# Substitutions in a minibinder against a PAS domain S-box-containing protein

The target was a PAS domain S-box-containing protein from Desulfovibrionaceae; the sequence used may represent a single domain.

Target sequence: MKIKELLENKAKPVIVADINGIITSINESFTREFGWTENELKGKPLTAIIPKPLRDAHQLGFSAYLSTGKASILGQHLDLEIAKSDGTVESAKHFIISEIVNEKHSFAATIEPRNKE

Starting 90-residue minibinder: SLAELFFEIADLAFKLYELLSQPEKIKENPDKFERLKDRLEELIDEFREELEEEEEELSEKEREFFKDQYKIMQRFRKKSKERFERIISQ

The two are predicted to dock like this:
Amino acid sequence: MKIKELLENKAKPVIVADINGIITSINESFTREFGWTENELKGKPLTAIIPKPLRDAHQLGFSAYLSTGKASILGQHLDLEIAKSDGTVESAKHFIISEIVNEKHSFAATIEPRNKE
Amino acid sequence: SLAELFFEIADLAFKLYELLSQPEKIKENPDKFERLKDRLEELIDEFREELEEEEEELSEKEREFFKDQYKIMQRFRKKSKERFERIISQ
Repeated sequence: MKIKELLENKAKPVIVADINGIITSINESFTREFGWTENELKGKPLTAIIPKPLRDAHQLGFSAYLSTGKASILGQHLDLEIAKSDGTVESAKHFIISEIVNEKHSFAATIEPRNKE
Repeated sequence: SLAELFFEIADLAFKLYELLSQPEKIKENPDKFERLKDRLEELIDEFREELEEEEEELSEKEREFFKDQYKIMQRFRKKSKERFERIISQ
């Protein structure tokens, strides 16, 4: 699955980061659901949307992937908290993929609110 | 090896992170969190011991990298416990 397809007018919130974990894109659904604008997040590390107590686990996982090439979390659904722009937190289902285009790694996640029925 | 321990620790840290993102599940079965936390502490202790034993065999960059990860492991251990205690006290 390609990251461009995830970003284009999908009903699901999407966020994209580069190999250094720096946010490069979000789609409109992400803004609508979590309140962040692309201008607020672009250029910031992924930790900007991760609650402070949980940032270290994300950093360990990212560093382990970069050093070993292994990530048990790619291609799986994970229930993780996300920080919203208003300062509140929400548990959401993440689905994380990676893509290499022209030797550049990008990571994308779809992030769906768990109880938005 | 240090790399294998690091991967296991990172994987377990994500599992704890996923549990901590679901406070209601923690309240339903706090023993699951405690067991995973105990296992994480065991792995971190093994990682520290292995790092000390292999220190002279590692490059300076490798030592700095693994020492930095160890600091993060310790910080996560402390913060995850604090978060757990707040959840079960509510």

The site comprised a helical stretch of the target from Pro53 to Thr68, the following loop around Ser72 and Ile73, and strand residues including Leu78 to Glu81. The binder faced it with helices 1 and 4. All structures and binding effects described here were computed, and experiments would be needed to confirm them. Each step introduced substitutions into the best binder so far, termed the incumbent.

## Step 1: Ala10 to Met, Gln22 to Lys and Phe65 to Leu

This variant was predicted to engage the target far less strongly than the starting design, which was retained. Originally, binder Ala10 lay against target Leu60, Gln22 against target Asp79, and Phe65 against target Ser63 and Ser67. The variant could not be placed reliably on the target. Methionine may have crowded a space suited to alanine, but the three effects could not be separated.

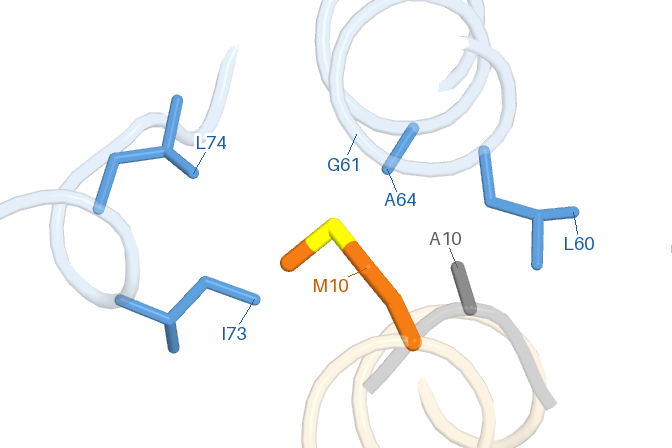
Binder Ala10 to Met, with the old side chain gray, the new one orange, and target Leu60, Gly61, Ala64, Ile73 and Leu74 blue. Each close-up shows one of several predicted models, with close polar atoms joined by dashes; the text follows the consensus of the predictions, so the two can differ.

## Step 2: Phe6 to Leu

Of the incumbent and the Phe6 to Leu variant, neither was clearly the better predicted binder. Both side chains reached from helix 1 to target Ser63 and Ala64, suggesting that leucine could cover this patch adequately. Elsewhere, contacts were gained around target Ser72 and lost at target Ala57 and Leu80. Phe6 was kept.

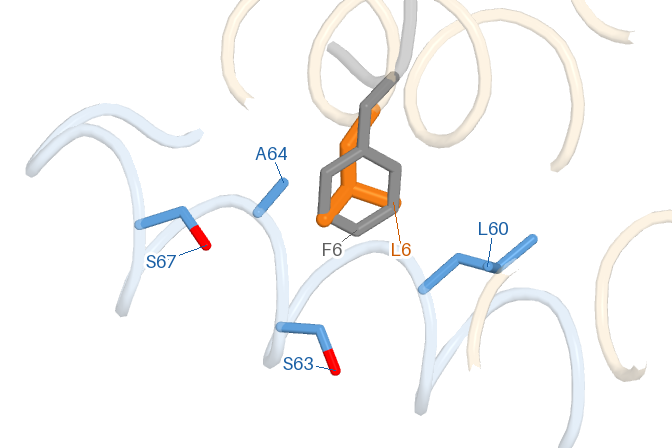
Binder Phe6 to Leu beside target Leu60, Ser63, Ala64 and Ser67.

## Step 3: Lys79 to Ser

The outcome of Lys79 to Ser was a predicted gain in binding. The lysine, in helix 4, had only grazed target Pro53, whereas serine rested against it and hydrogen-bonded to its backbone. A short hydroxyl-bearing side chain probably suited this close approach better than a long, flexible one. The variant became the incumbent.

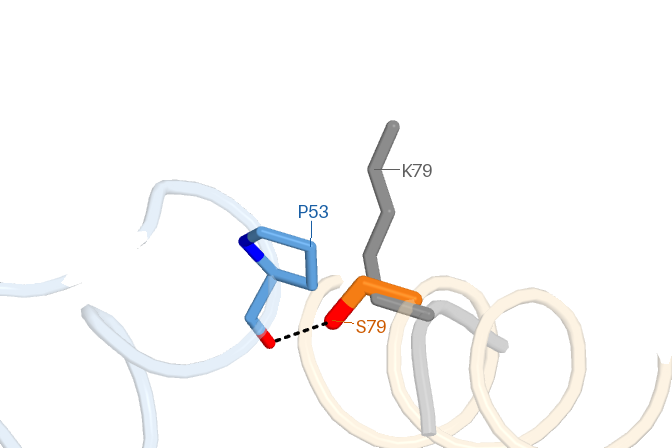
Binder Lys79 to Ser beside target Pro53.

## Step 4: Ile72 to Asn

In the presence of Ile72 to Asn, modelled binding appeared diminished. Isoleucine in helix 4 had touched target Asp56 and Leu60, but asparagine reached only Leu60. A short polar amide was presumably a poor partner for that leucine, and Ile72 was retained.

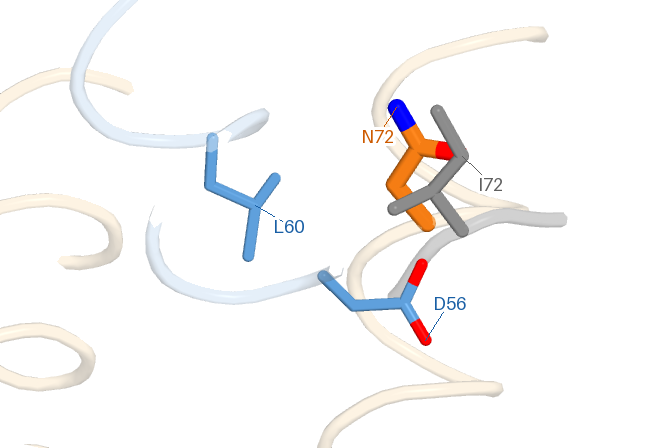
Binder Ile72 to Asn beside target Asp56 and Leu60.

## Step 5: Tyr17 to Arg

The Tyr17 to Arg variant was compared with the incumbent, and its predicted binding was judged better. Arginine in helix 1 preserved the tyrosine's contacts with target Leu54, Ala57 and Leu80 and extended to target Ile50. It formed no salt bridge, so reach and flexibility may have mattered more than charge. The gain came despite losing the tyrosine's hydrogen bond to the target Glu81 backbone and some packing by binder Phe14 and Phe65. Arg17 was carried forward.

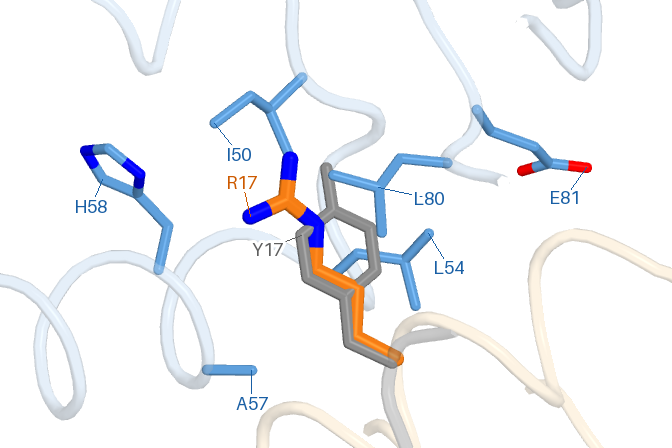
Binder Tyr17 to Arg among target Ile50, Leu54, Ala57, His58, Leu80 and Glu81.

## Step 6: Phe7 to Leu

The Phe7 to Leu variant, set against the incumbent, was predicted to be an equivalent binder. Either residue in helix 1 lay against target Ala64 and Thr68, so the aromatic ring seemed dispensable. The incumbent was unchanged.

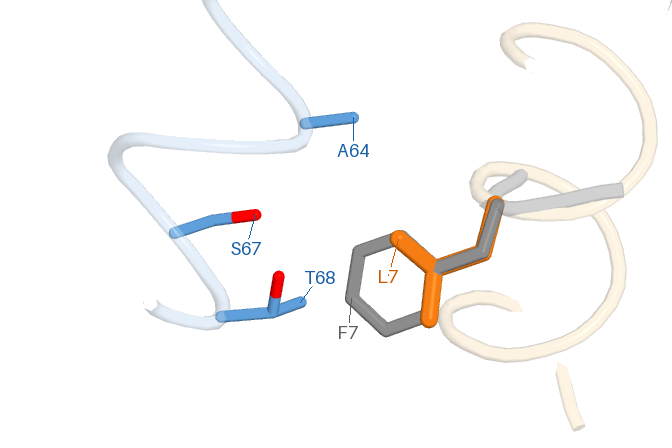
Binder Phe7 to Leu beside target Ala64, Ser67 and Thr68.

## Step 7: Asp11 to Gln

The Asp11 to Gln variant was predicted to engage the target less strongly than the incumbent. Aspartate in helix 1 had hydrogen-bonded to Ser72 in the target loop, which glutamine hardly contacted. Loss of that bond plausibly explained the decline, and Asp11 was kept.

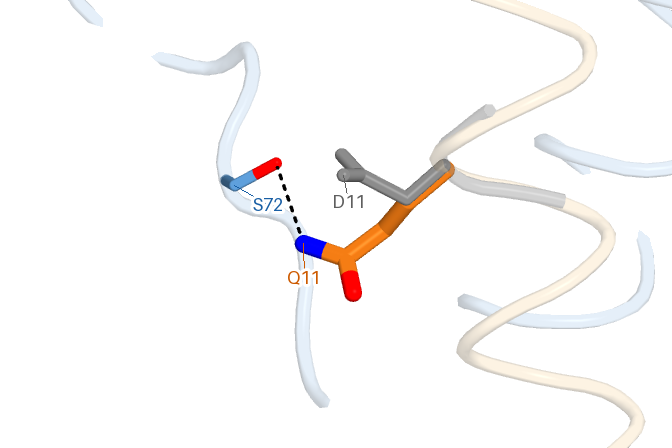
Binder Asp11 to Gln beside target Ser72.

## Step 8: Asp11 to Glu, Arg17 to Tyr and Phe65 to Ser

Of the incumbent and this variant, the better predicted binder was by far the incumbent. Binder Glu11 still hydrogen-bonded to target Ser72, including its backbone. However, Tyr17 gave up the contact with target Ile50, and Ser65 lost the phenylalanine's packing against target Ser63. Reversal of step 5 probably contributed, although the share of each substitution was unknown. None was adopted.

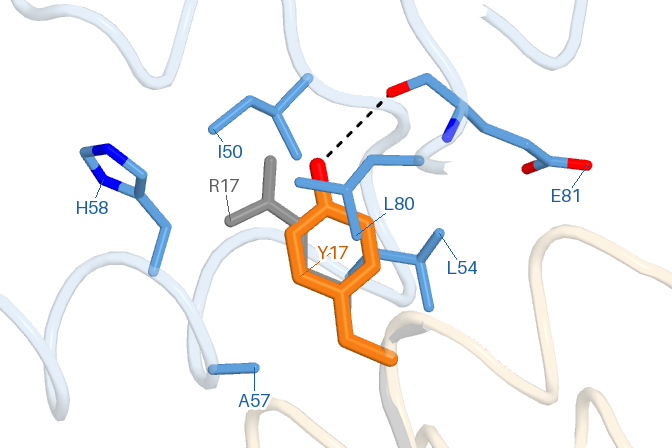
Binder Arg17 to Tyr among target Ile50, Leu54, Ala57, His58, Leu80 and Glu81.

## Step 9: Ile72 to Arg

The outcome of Ile72 to Arg was no real change in computed binding. Arginine maintained contact with target Asp56 and Leu60 and added target Gln59, while binder Phe76 lost contact with target Asp56. Unlike asparagine, arginine has a long aliphatic stem, which may have stood in for isoleucine. The incumbent remained.

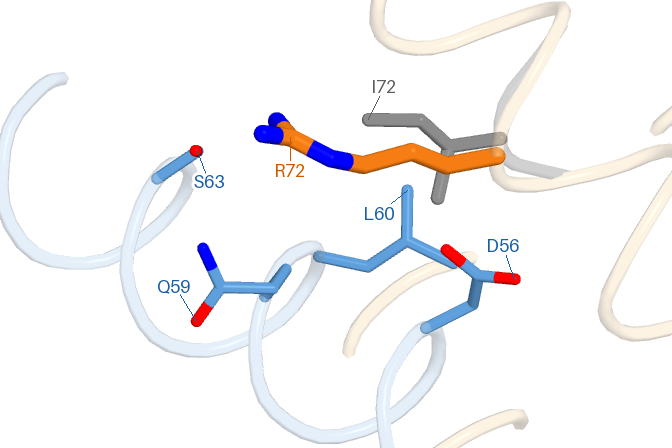
Binder Ile72 to Arg beside target Asp56, Gln59, Leu60 and Ser63.

## Step 10: Phe7 to Leu, Leu20 to Val and Phe76 to Pro

With these substitutions, predicted binding appeared greatly diminished, and no dependable bound arrangement emerged. In the incumbent, binder Leu20 had covered target Leu54, and Phe76 had covered target Asp56 and Ala57. Leu7 had been tolerated alone, which cast suspicion on the other two. Proline lacks a backbone amide hydrogen and could have distorted helix 4, while valine may have been too short. The variant was discarded.

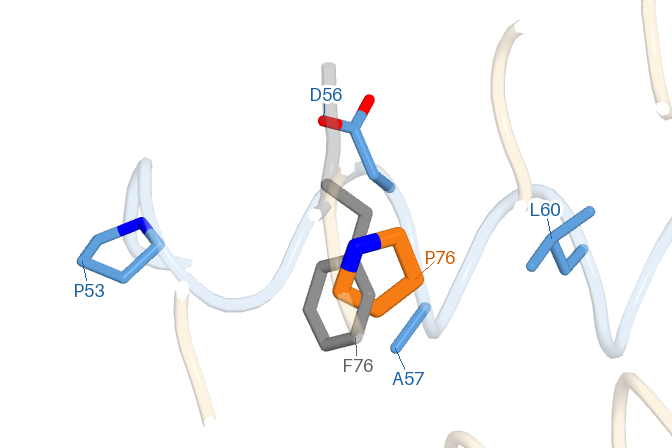
Binder Phe76 to Pro beside target Pro53, Asp56, Ala57 and Leu60.

## Step 11: Phe6 to Met

The Phe6 to Met variant was assessed against the incumbent, and its predicted binding was judged far worse. Methionine still touched target Ser63 and Ala64, so local contacts did not explain the loss. Further away, binder Phe7 and Phe14 changed contacts and Ser79 lost its hydrogen bond to target Pro53, possibly reflecting a shift of the whole binder. Phe6 was retained.

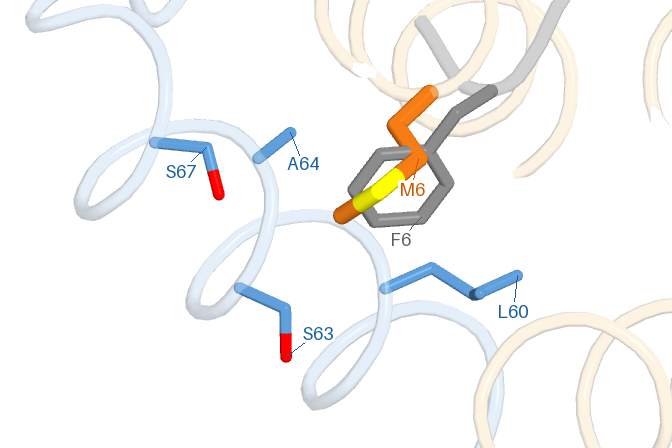
Binder Phe6 to Met beside target Leu60, Ser63, Ala64 and Ser67.

## Step 12: Leu36 to Thr

Set against the incumbent, the Leu36 to Thr variant was an equivalent binder in the model. This helix 3 position made no persistent target contact with either side chain, consistent with the neutral result. The substitution was not kept.

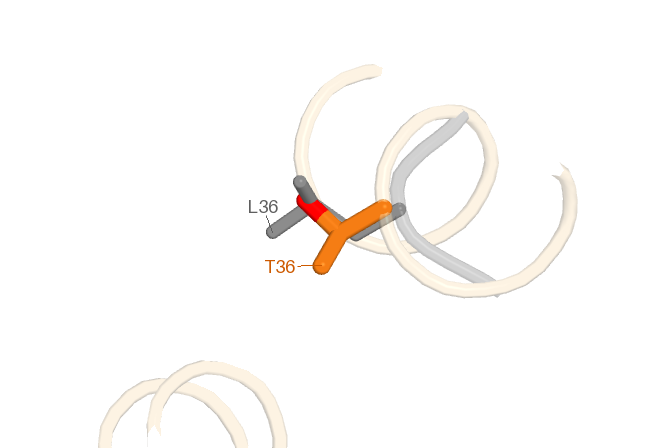
Binder Leu36 to Thr, with no target residue near enough to be shown.

## Step 13: Phe7 to Leu, Ile72 to Arg and Arg83 to Tyr

This variant was predicted to engage the target more strongly than the incumbent, and all three substitutions were carried forward. Binder Leu7 preserved the contacts with target Ala64 and Thr68. Arg72 again spanned target Asp56, Gln59 and Leu60, now also hydrogen-bonding to target Ser63. In helix 4, Tyr83 replaced a salt bridge to target Glu81 with a hydrogen bond, and broadened packing from target Pro53 alone to include Leu54 and Glu81. Binder Arg17 additionally reached target His58.

Because Leu7 and Arg72 had each been neutral alone, the added coverage from the tyrosine ring was a plausible contributor. Tyr83 was never tested singly, however, and the gain may have required the combination.

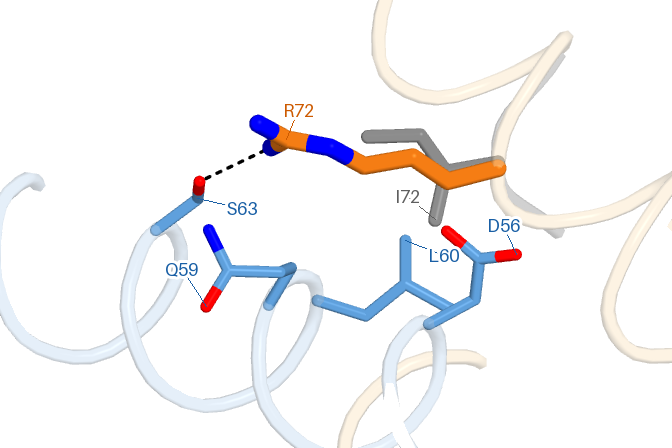
Binder Ile72 to Arg with target Asp56, Gln59, Leu60 and Ser63.

## Step 14: Ala3 to Phe, Glu42 to Lys and Asp68 to Leu

Between the incumbent and this variant, neither emerged as the better predicted binder. Binder Phe3, near the start of helix 1, made new contacts with target Ser67 and Thr68, while positions 42 and 68 of the binder had no stable target contact before or after. Extra contact at the edge of the site thus brought no evident net benefit, and the incumbent stood.

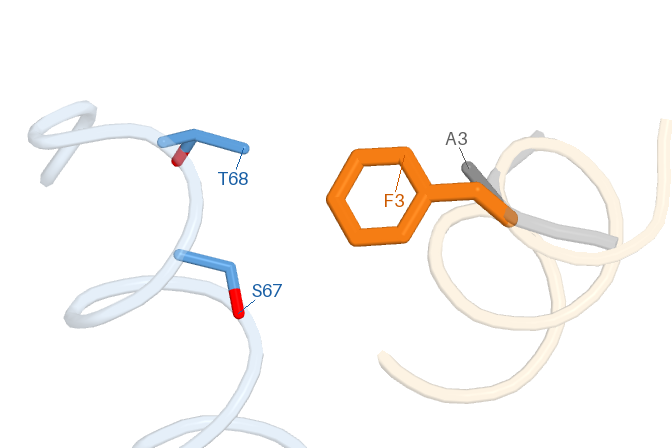
Binder Ala3 to Phe beside target Ser67 and Thr68.

## Step 15: Arg17 to Ala, Arg75 to Tyr and Phe76 to His

The outcome of these substitutions was a large predicted loss of binding. Of the arginine's broad contacts, binder Ala17 kept only target Leu54. Tyr75 forfeited the salt bridge to target Asp56, and the more polar His76 touched target Asp56 as well as Ala57. Lost packing at position 17 and lost charge pairing at position 75 were both likely causes, though neither was isolated. The variant was discarded.

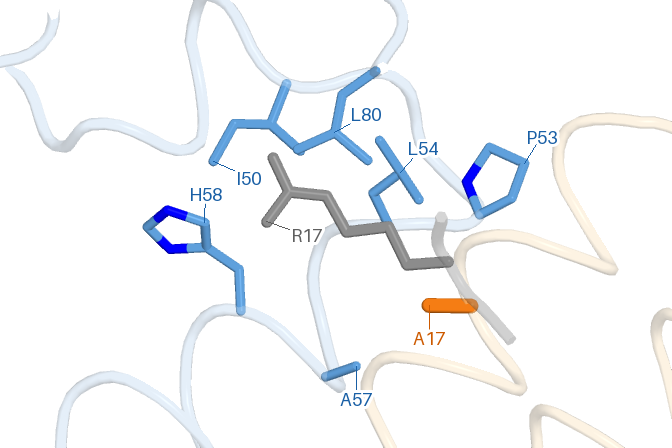
Binder Arg17 to Ala among target Ile50, Pro53, Leu54, Ala57, His58 and Leu80.

## Step 16: Phe65 to His, Arg75 to Glu and Tyr83 to Arg

In the presence of these substitutions, computed binding appeared sharply diminished. Binder His65 only brushed target Ser63, where phenylalanine had packed, and Glu75 replaced the salt bridge to target Asp56 with a potentially repulsive like charge. Arg83 regained its salt bridge to target Glu81 but lacked the tyrosine's packing. Binder Arg72 lost its hydrogen bond to target Ser63 and paired with target Asp56 instead, apparently without compensating. The incumbent was retained.

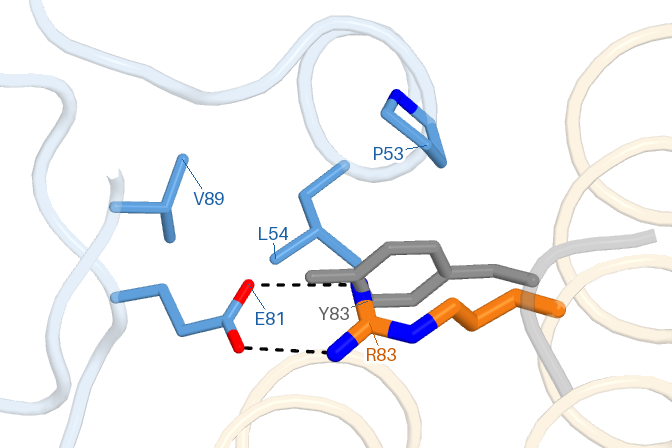
Binder Tyr83 to Arg beside target Pro53, Leu54, Glu81 and Val89.

## Step 17: Ala3 to Phe, Phe14 to Val and Lys15 to Glu

This variant was weighed against the incumbent, and its predicted binding was judged worse. Binder Phe3 again met target Ser67 and Thr68, and position 15 made no lasting target contact. Phe14 in helix 1 had covered target Ile73, Leu78 and Leu80, whereas valine merely skimmed target Ala57 and Gly61. Withdrawal from that hydrophobic cluster was the likeliest explanation, although it was not tested alone. The variant was not adopted.

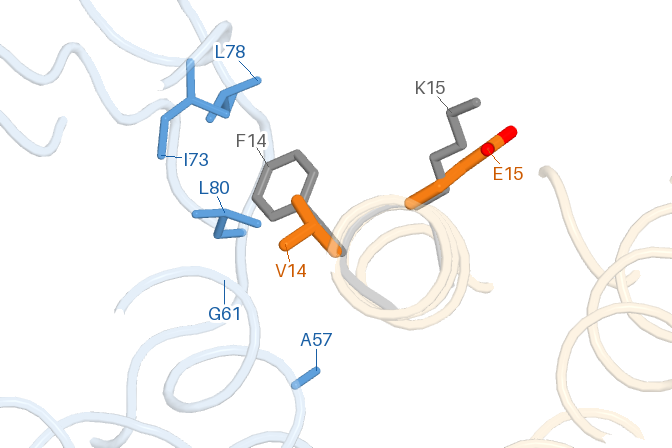
Binder Phe14 to Val and Lys15 to Glu, with target Ala57, Gly61, Ile73, Leu78 and Leu80.

## Final design

The best design overall came from step 13 and carried Phe7 to Leu, Tyr17 to Arg, Ile72 to Arg, Lys79 to Ser and Arg83 to Tyr. It was predicted to bind far better than the starting design, through a confidently modelled interface.

Final sequence: SLAELFLEIADLAFKLRELLSQPEKIKENPDKFERLKDRLEELIDEFREELEEEEEELSEKEREFFKDQYKRMQRFRKSSKEYFERIISQ

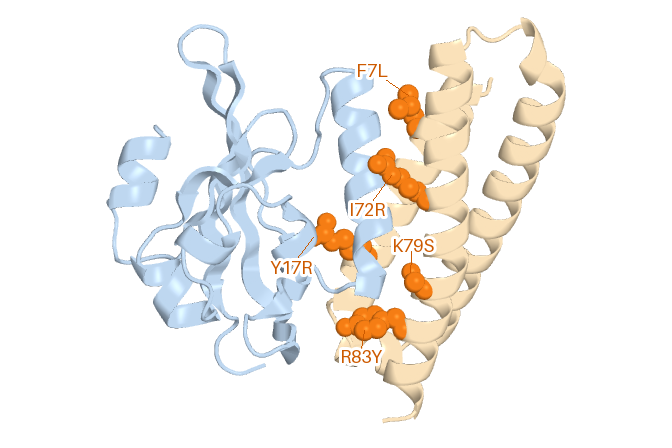
The final complex, with the target pale blue, the binder pale orange, and side chains differing from the start shown as orange spheres.

## What the predictions favored

On binder helix 1, the predictions favored large side chains over the target's hydrophobic residues: arginine at position 17, reaching target Ile50, Leu54 and Leu80, and probably phenylalanine at 14, against target Ile73, Leu78 and Leu80. They also favored a hydrogen-bond partner for target Ser72, supplied by Asp11. Positions 6 and 7 accepted phenylalanine or leucine.

On binder helix 4, they favored a small hydrogen-bond donor at 79 for the target Pro53 backbone, and enough aliphatic surface at 72 to cover target Leu60. Evidence from combined substitutions, and therefore less certain, supported a positive charge at 75 opposite target Asp56, tyrosine at 83 between target Pro53, Leu54 and Glu81, and phenylalanines at 65 and 76.

The predictions argued directly against methionine at binder position 6, glutamine at 11 and asparagine at 72. More tentatively, they advised against enlarging Ala10, shortening residues 14 or 17, placing an acid opposite target Asp56, or introducing proline into helix 4.